Designing a minibinder against very short patch repair endonuclease

The target is very short patch repair endonuclease from Pseudomonadota: MADRISQEARSRLMSRIRSKDTAPERAVRSLLHSLGFRFRLHRKDLPGTPDIVLPGRAAVVFVHGCFWHGHACKVDKMPKSRTDYWGPKIEANRARDVRKAAKLRRLGWKVVTVYECELKQPERLARRLQTRIGS

The starting binder: EDIKKEIEELLKPYGGDLRAFFNDIVEMYIEESEDERFLENARDLVFPMVEYAPEDKKELYEAVYDLLENSDGDPVKLRKELAEILDKYLP

A model of the two together, with the target as the first chain:
Amino acid sequence: MADRISQEARSRLMSRIRSKDTAPERAVRSLLHSLGFRFRLHRKDLPGTPDIVLPGRAAVVFVHGCFWHGHACKVDKMPKSRTDYWGPKIEANRARDVRKAAKLRRLGWKVVTVYECELKQPERLARRLQTRIGS
Amino acid sequence: EDIKKEIEELLKPYGGDLRAFFNDIVEMYIEESEDERFLENARDLVFPMVEYAPEDKKELYEAVYDLLENSDGDPVKLRKELAEILDKYLP
Repeated sequence: MADRISQEARSRLMSRIRSKDTAPERAVRSLLHSLGFRFRLHRKDLPGTPDIVLPGRAAVVFVHGCFWHGHACKVDKMPKSRTDYWGPKIEANRARDVRKAAKLRRLGWKVVTVYECELKQPERLARRLQTRIGS
Repeated sequence: EDIKKEIEELLKPYGGDLRAFFNDIVEMYIEESEDERFLENARDLVFPMVEYAPEDKKELYEAVYDLLENSDGDPVKLRKELAEILDKYLP
């Protein structure tokens, strides 16, 4: 009926890793909805597989975790004694983010990146989203 | 709250069986139809695991991170290389 590891434990791990319906992604979608934007989720046919697509505005939104994408708000989470190991990996990830955005922009898309820490100031984020997407 | 506590909660049901933990991640990737985003997200989970790793687990976690970072997504190759890493670092 079960393996050695409970199905609940495996399901929790899978839910944590899944690319869909993360709490930050849901929060950004809720904010976009409250601003009156119409959007679609996860289009595999676009470079970089953006988290949120607004076809009527030719815009996409990436929702980034601060830790992995090297956002400045995670200063104390970075191993300072291991910068020779982690520095290049974080820079490579940033370079990938830049390349994905550039490719989408060349295809005519507006690209907006939201870091999860920005959700702590939703009014500021809402104004940025309206400015970047609405014009 | 923070990622360290979350990692501990994910690892706790595995009871120190890191072979099962990492094998489950790769098997779940395969269950998700080899979705590249799943693999990227798995790498993103392992990244802070390295940061907060106990000293005796740090090399193992680094090896798994590097595998996920450098993988081309081929499931046969991924399983084989993971098994080699686990055999090298685990009893």

All structures and binding effects described here were computed, and none was measured.

Round 1. The first variant was Leu10Arg + Arg43Tyr + Asp44Glu. In the starting binder, Leu10 packed against the target's Arg12, Leu13 and Arg16, Arg43 sat near the like-charged target Arg96, and Asp44 grazed target Trp68. Computed binding went down, so the start remained the running best. The variant could not be placed reliably on the target. An arginine beside two target arginines may have been repelled, though the three substitutions cannot be separated.

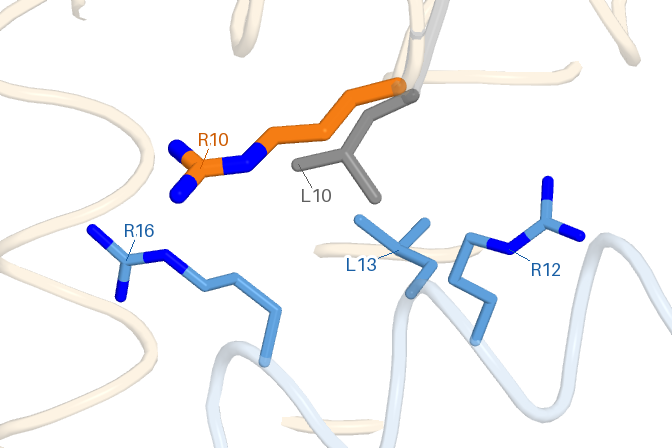
Leu10Arg, with the variant overlaid on the earlier pose near target Arg12, Leu13 and Arg16; the old side chain is gray, the new one orange and target residues blue. Only one of the repeated predictions is pictured each time, with dashes for its possible hydrogen bonds; some don't hold up in repeat predictions, and the text doesn't count them.

Round 2. Next came Asp2Thr + Phe21Gly + Leu45Val + Glu62Asp. Asp2 had no steady contact, Phe21 and Leu45 rested on target Leu13 and Ile17 respectively, and Glu62 paired with target Arg82 while touching Tyr85. Predicted affinity decreased, and the set was dropped. No trustworthy pose emerged. Shrinking two hydrophobic side chains and shortening a salt-bridging one could each have hurt, and glycine also tends to destabilize helices.

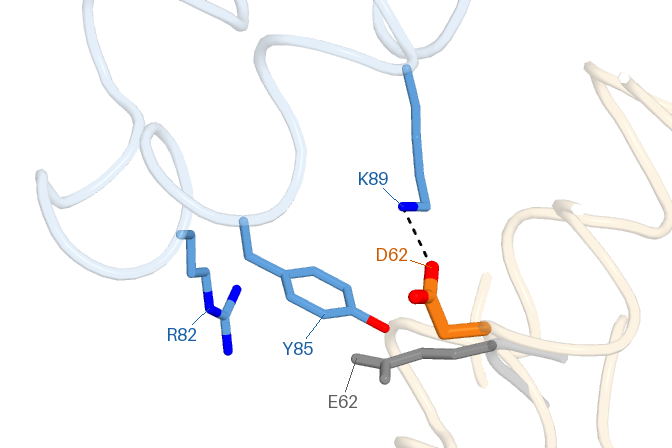
Glu62Asp with target Arg82, Tyr85 and Lys89.

Round 3. Leu10Phe + Phe38Pro + Glu69Asp revisited the leucine beside target Arg12, Leu13 and Arg16. Phe38, in helix 3, covered target Met14, Ile17 and Arg18, and Glu69 formed a salt bridge with target Arg96. The combination was predicted to diminish binding and was discarded. Its placement was again uncertain. Proline is one suspect, since it removes the aromatic ring and lacks the backbone NH that a helix uses for hydrogen bonding.

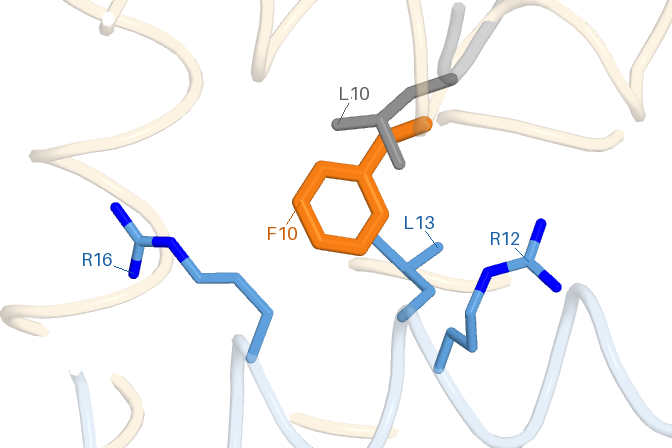
Leu10Phe with target Arg12, Leu13 and Arg16.

Round 4. This round combined Asp24Tyr + Met28Asp + Asn41His + Pro48Leu. Asp24 paired with target Arg10, Met28 lay across target Arg10, Leu13 and Met14, Asn41 hydrogen-bonded to the target's Ile17 backbone, and Pro48 had no steady partner. Computed binding fell, leaving the start in place. Without a dependable pose, I can only infer that losing the salt bridge or hydrogen bond, or putting a charge against hydrophobic residues, was costly.

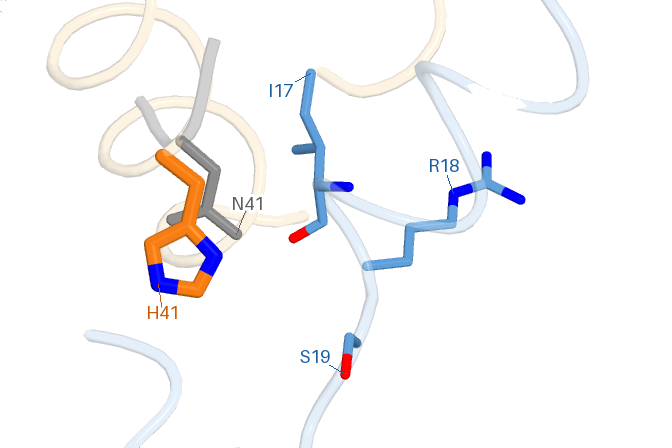
Asn41His with target Ile17, Arg18 and Ser19.

Round 5. Asp44Asn + Glu51Met changed two acids in helix 3, the first barely reaching target Trp68 and the second touching target Pro79. Predicted affinity increased, and this became the running best. Asn44 packed on target Trp68, while Met51 reached target Phe67, Met78, Pro79 and Trp86. Neutral side chains probably suit this hydrophobic patch because they cost less to strip of water than carboxylates do.

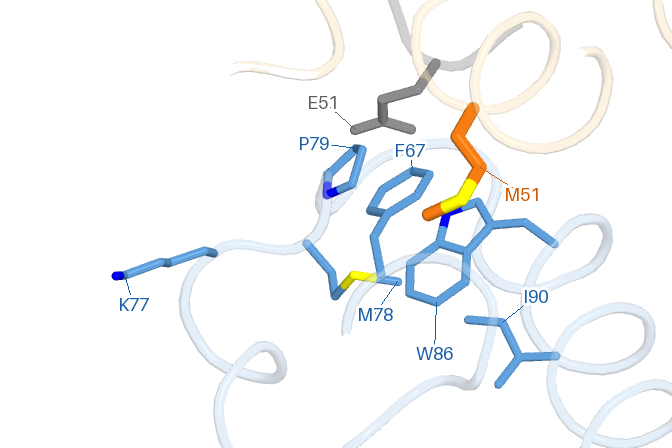
Glu51Met with target Phe67, Lys77, Met78, Pro79, Trp86 and Ile90.

Round 6. Tyr14Gln + Phe47Glu replaced two aromatic residues. Tyr14 lay against target Ile5 and Leu13, and Phe47 against target Trp68, Lys89 and Ile90. Computed binding dropped sharply, and neither substitution was kept. No reliable pose was found. Each swap put a polar group where a ring had covered hydrophobic surface, which may have weakened two separate parts of the interface at once.

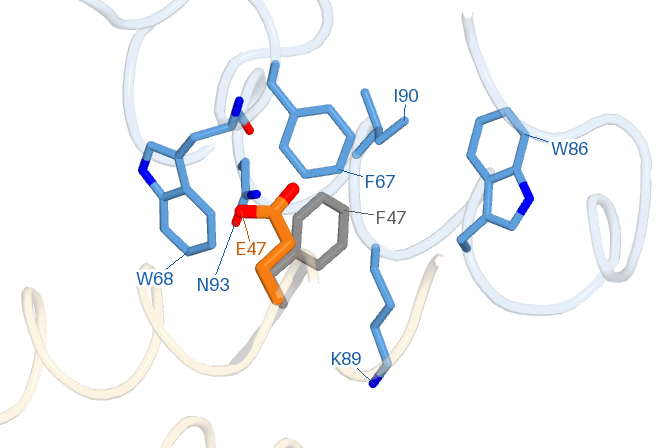
Phe47Glu, with the variant overlaid on the earlier pose near target Phe67, Trp68, Trp86, Lys89, Ile90 and Asn93.

Round 7. In Val50Pro + Glu69Ser, the valine had touched target Tyr85, and the glutamate had formed salt bridges with target Lys89 and Arg96. Predicted affinity was essentially unchanged, so the round 5 design stayed. Pro50 packed on target Trp86 and Ser69 made no steady contact, while the binder's Arg37 regained a salt bridge with target Glu25. Either the Glu69 bridges were worth little, or gains elsewhere offset their loss.

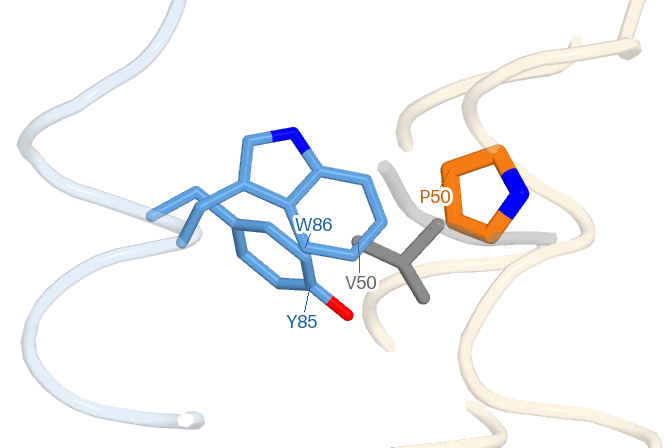
Val50Pro with target Tyr85 and Trp86.

Round 8. The substitutions were Ile25Leu + Phe38Met + Glu40Asp. Ile25 touched target Leu13 and Ile17, Phe38 covered target Met14, Ile17 and Arg18, and Glu40 paired with target Lys100. Computed binding went up, and all three were carried forward. Leu25 only brushed target Leu13, Met38 packed on target Arg18, and Asp40 kept the salt bridge. The substituted residues' own contacts do not explain the gain. They may have let the binder's Arg37 settle better, since it picked up target Glu25, Lys20 and the Ser19 backbone.

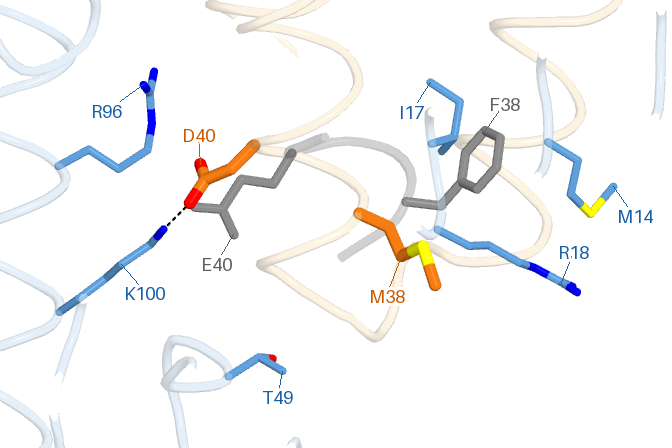
Phe38Met and Glu40Asp with target Met14, Ile17, Arg18, Thr49, Arg96 and Lys100.

Round 9. Ile3Met + Pro48Leu altered two positions with no steady target contact in the running best. The pair was predicted to boost binding and became the new running best. Met3 reached target Phe67, Leu48 packed on target Trp68 and Trp86, and the binder's Asn44 gained hydrogen bonds to target Lys89 and Asn93. Longer hydrophobic side chains plausibly filled space around the aromatic patch, and removing proline may have steadied helix 3. Pro48Leu had also appeared in round 4, where its companions could have masked any benefit.

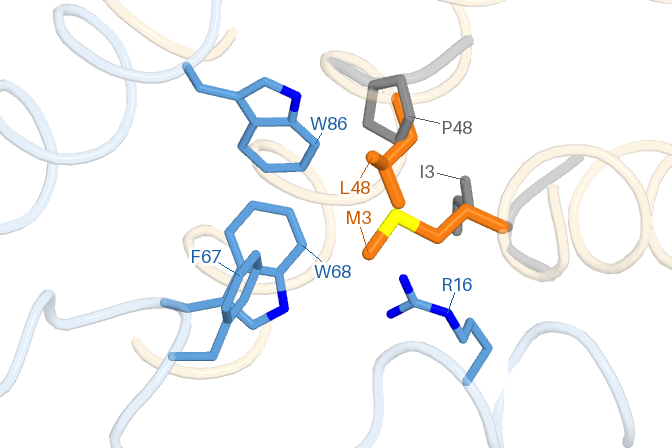
Pro48Leu and Ile3Met, with the old binder overlaid on the new pose near target Arg16, Phe67, Trp68 and Trp86.

Round 10. Met28Leu + Asn44Asp + Leu48Ala followed. Met28 spanned target Arg10, Leu13, Met14 and Ile17, Asn44 touched target Trp68 and hydrogen-bonded to Lys89 and Asn93, and Leu48 contacted both target tryptophans. Predicted affinity decreased steeply, and the variant was set aside. Leu28 kept the same partners, but Asp44 lost the hydrogen bonds and barely met target Trp68, and Ala48 no longer reached target Trp86. That points toward positions 44 and 48, without clearing Leu28.

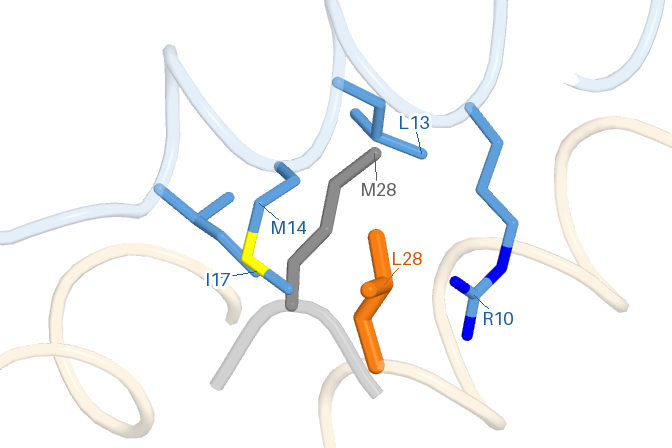
Met28Leu with target Arg10, Leu13, Met14 and Ile17.

Round 11. With Leu25Ala + Asp35Glu + Glu36Pro, the changes fell around the loop between helices 2 and 3. Leu25 packed on target Leu13 and Ile17, Asp35 grazed target Ser19, Lys20 and Thr49, and Glu36 hydrogen-bonded with target Gly48 and Thr49. Computed binding went down, so the round 9 design stood. Glu35 found a salt bridge with target Lys44, but Ala25 barely reached the leucine's partners and Pro36 lost the hydrogen bonds. The new charge pair apparently did not cover those losses.

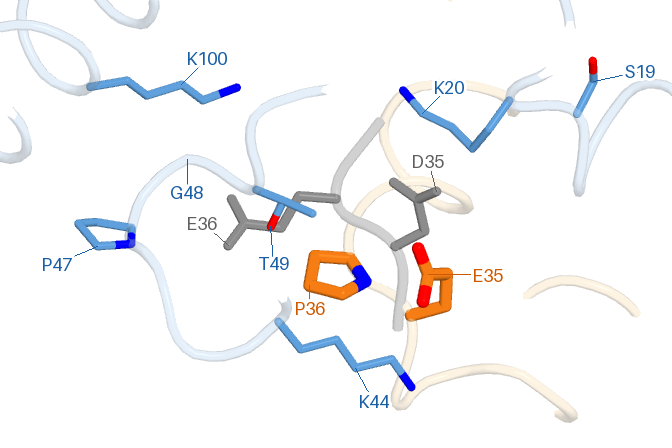
Glu36Pro and Asp35Glu with target Ser19, Lys20, Lys44, Pro47, Gly48, Thr49 and Lys100.

Round 12. Tyr14Trp + Asp35Asn + Met38Asp came next. Tyr14 touched target Ile5, Asp35 made only glancing contacts, and Met38 now lay on target Met14 and Ile17. The set was predicted to diminish binding greatly and was not kept. Trp14 shifted to target Ala9, Arg10 and Leu13, Asn35 stayed peripheral, and Asp38 sat against target Ile17 and Arg18. The binder's Asn44 also lost its hydrogen bonds to target Lys89 and Asn93. A carboxylate against isoleucine was probably unfavorable, and the larger ring may have nudged the binder out of position.

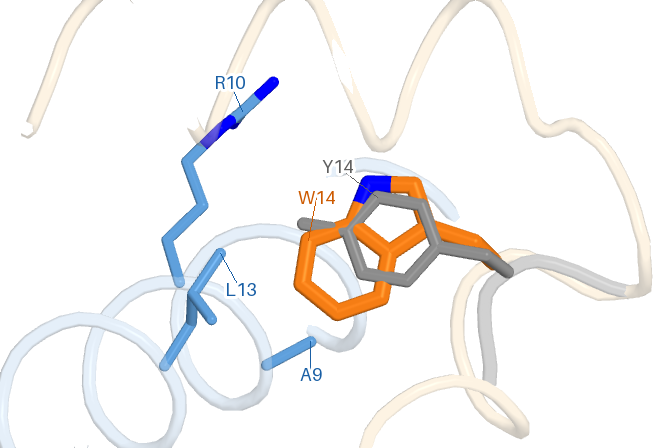
Tyr14Trp, with the old binder overlaid on the new pose near target Ala9, Arg10 and Leu13.

Round 13. Glu1Gln + Glu34Gly + Glu55Lys + Glu81Arg replaced four glutamates. Only Glu34, in a loop, touched the target, and it merely brushed Thr49. Predicted affinity increased, making this the running best. None of the new residues made steady contact, although the binder's Arg37 recovered its hydrogen bond to the target's Ser19 backbone. Direct contacts offer little explanation, so altered loop flexibility or less repulsion within the acidic binder remain guesses.

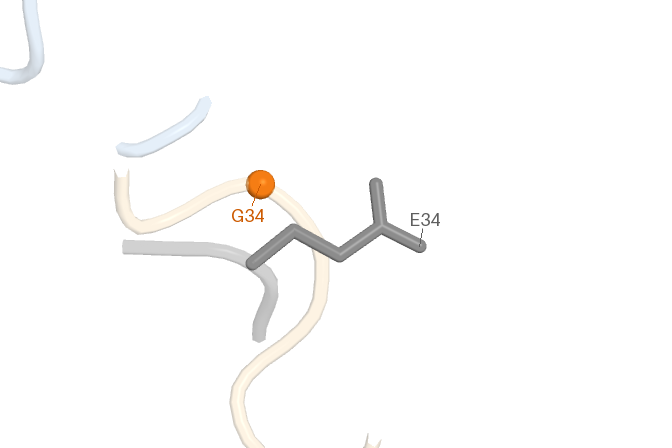
Glu34Gly, with no target residue close enough to be drawn.

Round 14. The next variant carried Leu10Lys + Asp17Glu + Asp24Asn. Leu10 packed on target Arg12 and Arg16, Asp17 had no steady partner, and Asp24 formed a salt bridge with target Arg10. Computed binding declined, and the round 13 design was retained. Lys10 only grazed target Ile17, Glu17 barely met target Ala2, and Asn24 touched target Arg10 without the charge pairing. The binder's Glu6 also lost target Arg16. As in round 1, added positive charge seemed a poor match for this arginine-rich helix.

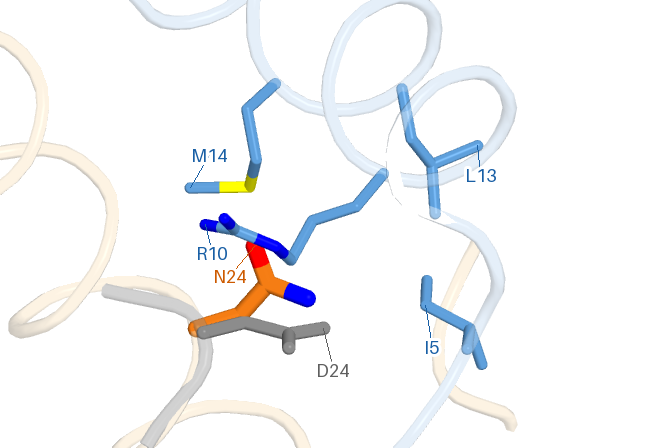
Asp24Asn with target Ile5, Arg10, Leu13 and Met14.

Round 15. Tyr14Phe + Met28Leu + Asn44Ser + Leu48Tyr involved two target surfaces. Tyr14 touched target Ile5 and Met28 spanned target Arg10, Leu13, Met14 and Ile17, while Asn44 bonded to target Lys89 and Asn93 and Leu48 lay on target Trp68 and Trp86. The result was a decrease in predicted affinity, and nothing was carried forward. Phe14 moved to target Ala9, Leu28 kept only target Leu13 and Met14, and Ser44 lost the hydrogen bonds. Tyr48 gained target Phe67 and a bond to the Trp68 backbone but left Trp86. The losses presumably outweighed these additions.

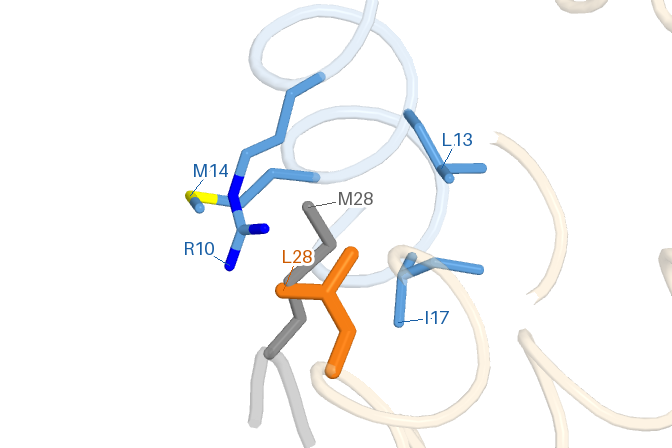
Met28Leu with target Arg10, Leu13, Met14 and Ile17.

Round 16. Tyr14Trp + Met28Asn + Asn44Glu again changed the residues on target Ile5, on the Arg10 to Ile17 stretch, and beside Trp68, Lys89 and Asn93. Computed binding went down by a large margin, and the running best held. Trp14 spread over target Ile5, Ala9, Arg10 and Leu13, but Asn28 kept only target Met14 and Ile17. Glu44 still touched target Trp68 while trading the hydrogen bonds for a salt bridge with target Lys20. Thinner hydrophobic cover at 28 and an acid at 44 are plausible causes, though Trp14 had also featured in round 12's steep drop.

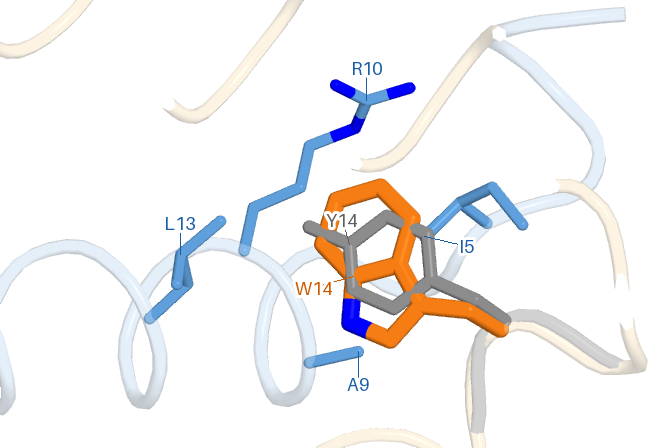
Tyr14Trp, with the old binder overlaid on the new pose near target Ile5, Ala9, Arg10 and Leu13.

The best design overall came from round 13 and combined the substitutions of rounds 5, 8, 9 and 13. Its predicted binding was far better than the start's, and its interface was modelled with confidence.

Its sequence: QDMKKEIEELLKPYGGDLRAFFNDLVEMYIEESGDERMLDNARNLVFLMVMYAPKDKKELYEAVYDLLENSDGDPVKLRKRLAEILDKYLP

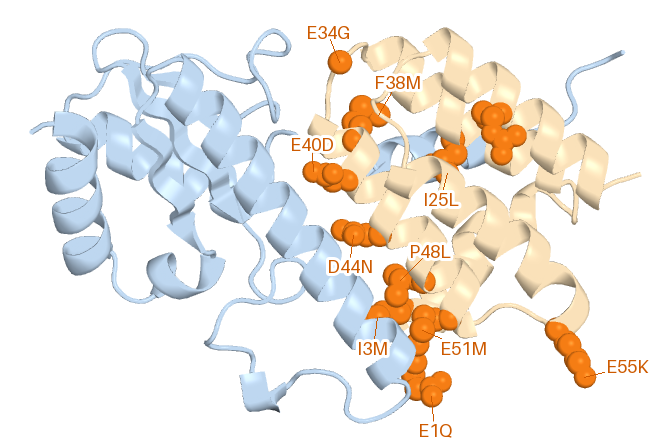
The final complex, with the target pale blue, the binder pale orange and side chains that differ from the start as orange spheres.

Because substitutions always came in groups, the preferences at single positions are inferences. The predictions favored hydrophobic cover on two target surfaces. On the helix bearing target Leu13, Met14 and Ile17, that meant the binder's Phe21, Leu25, Met28 and Met38, flanked by Leu10 and Tyr14. Around target Trp68, Tyr85 and Trp86, it meant the binder's Phe47, Leu48 and Met51, with a neutral Asn44 hydrogen-bonding to target Lys89 and Asn93.

Around those patches, the favored design placed the binder's acidic Glu6, Asp24, Glu32 and Asp40 against target Arg16, Arg10, Arg18 and Lys100 respectively, while Glu69 appeared more dispensable. The binder's Glu36, Arg37 and Asn41 bonded to target backbone, and Arg37 also paired with target Asp51. The predictions disfavored variants with acids at binder positions 28, 38, 44 or 47, positive charge at 10, tryptophan at 14, proline at 36 or 38, or very small side chains at 21, 25 or 48.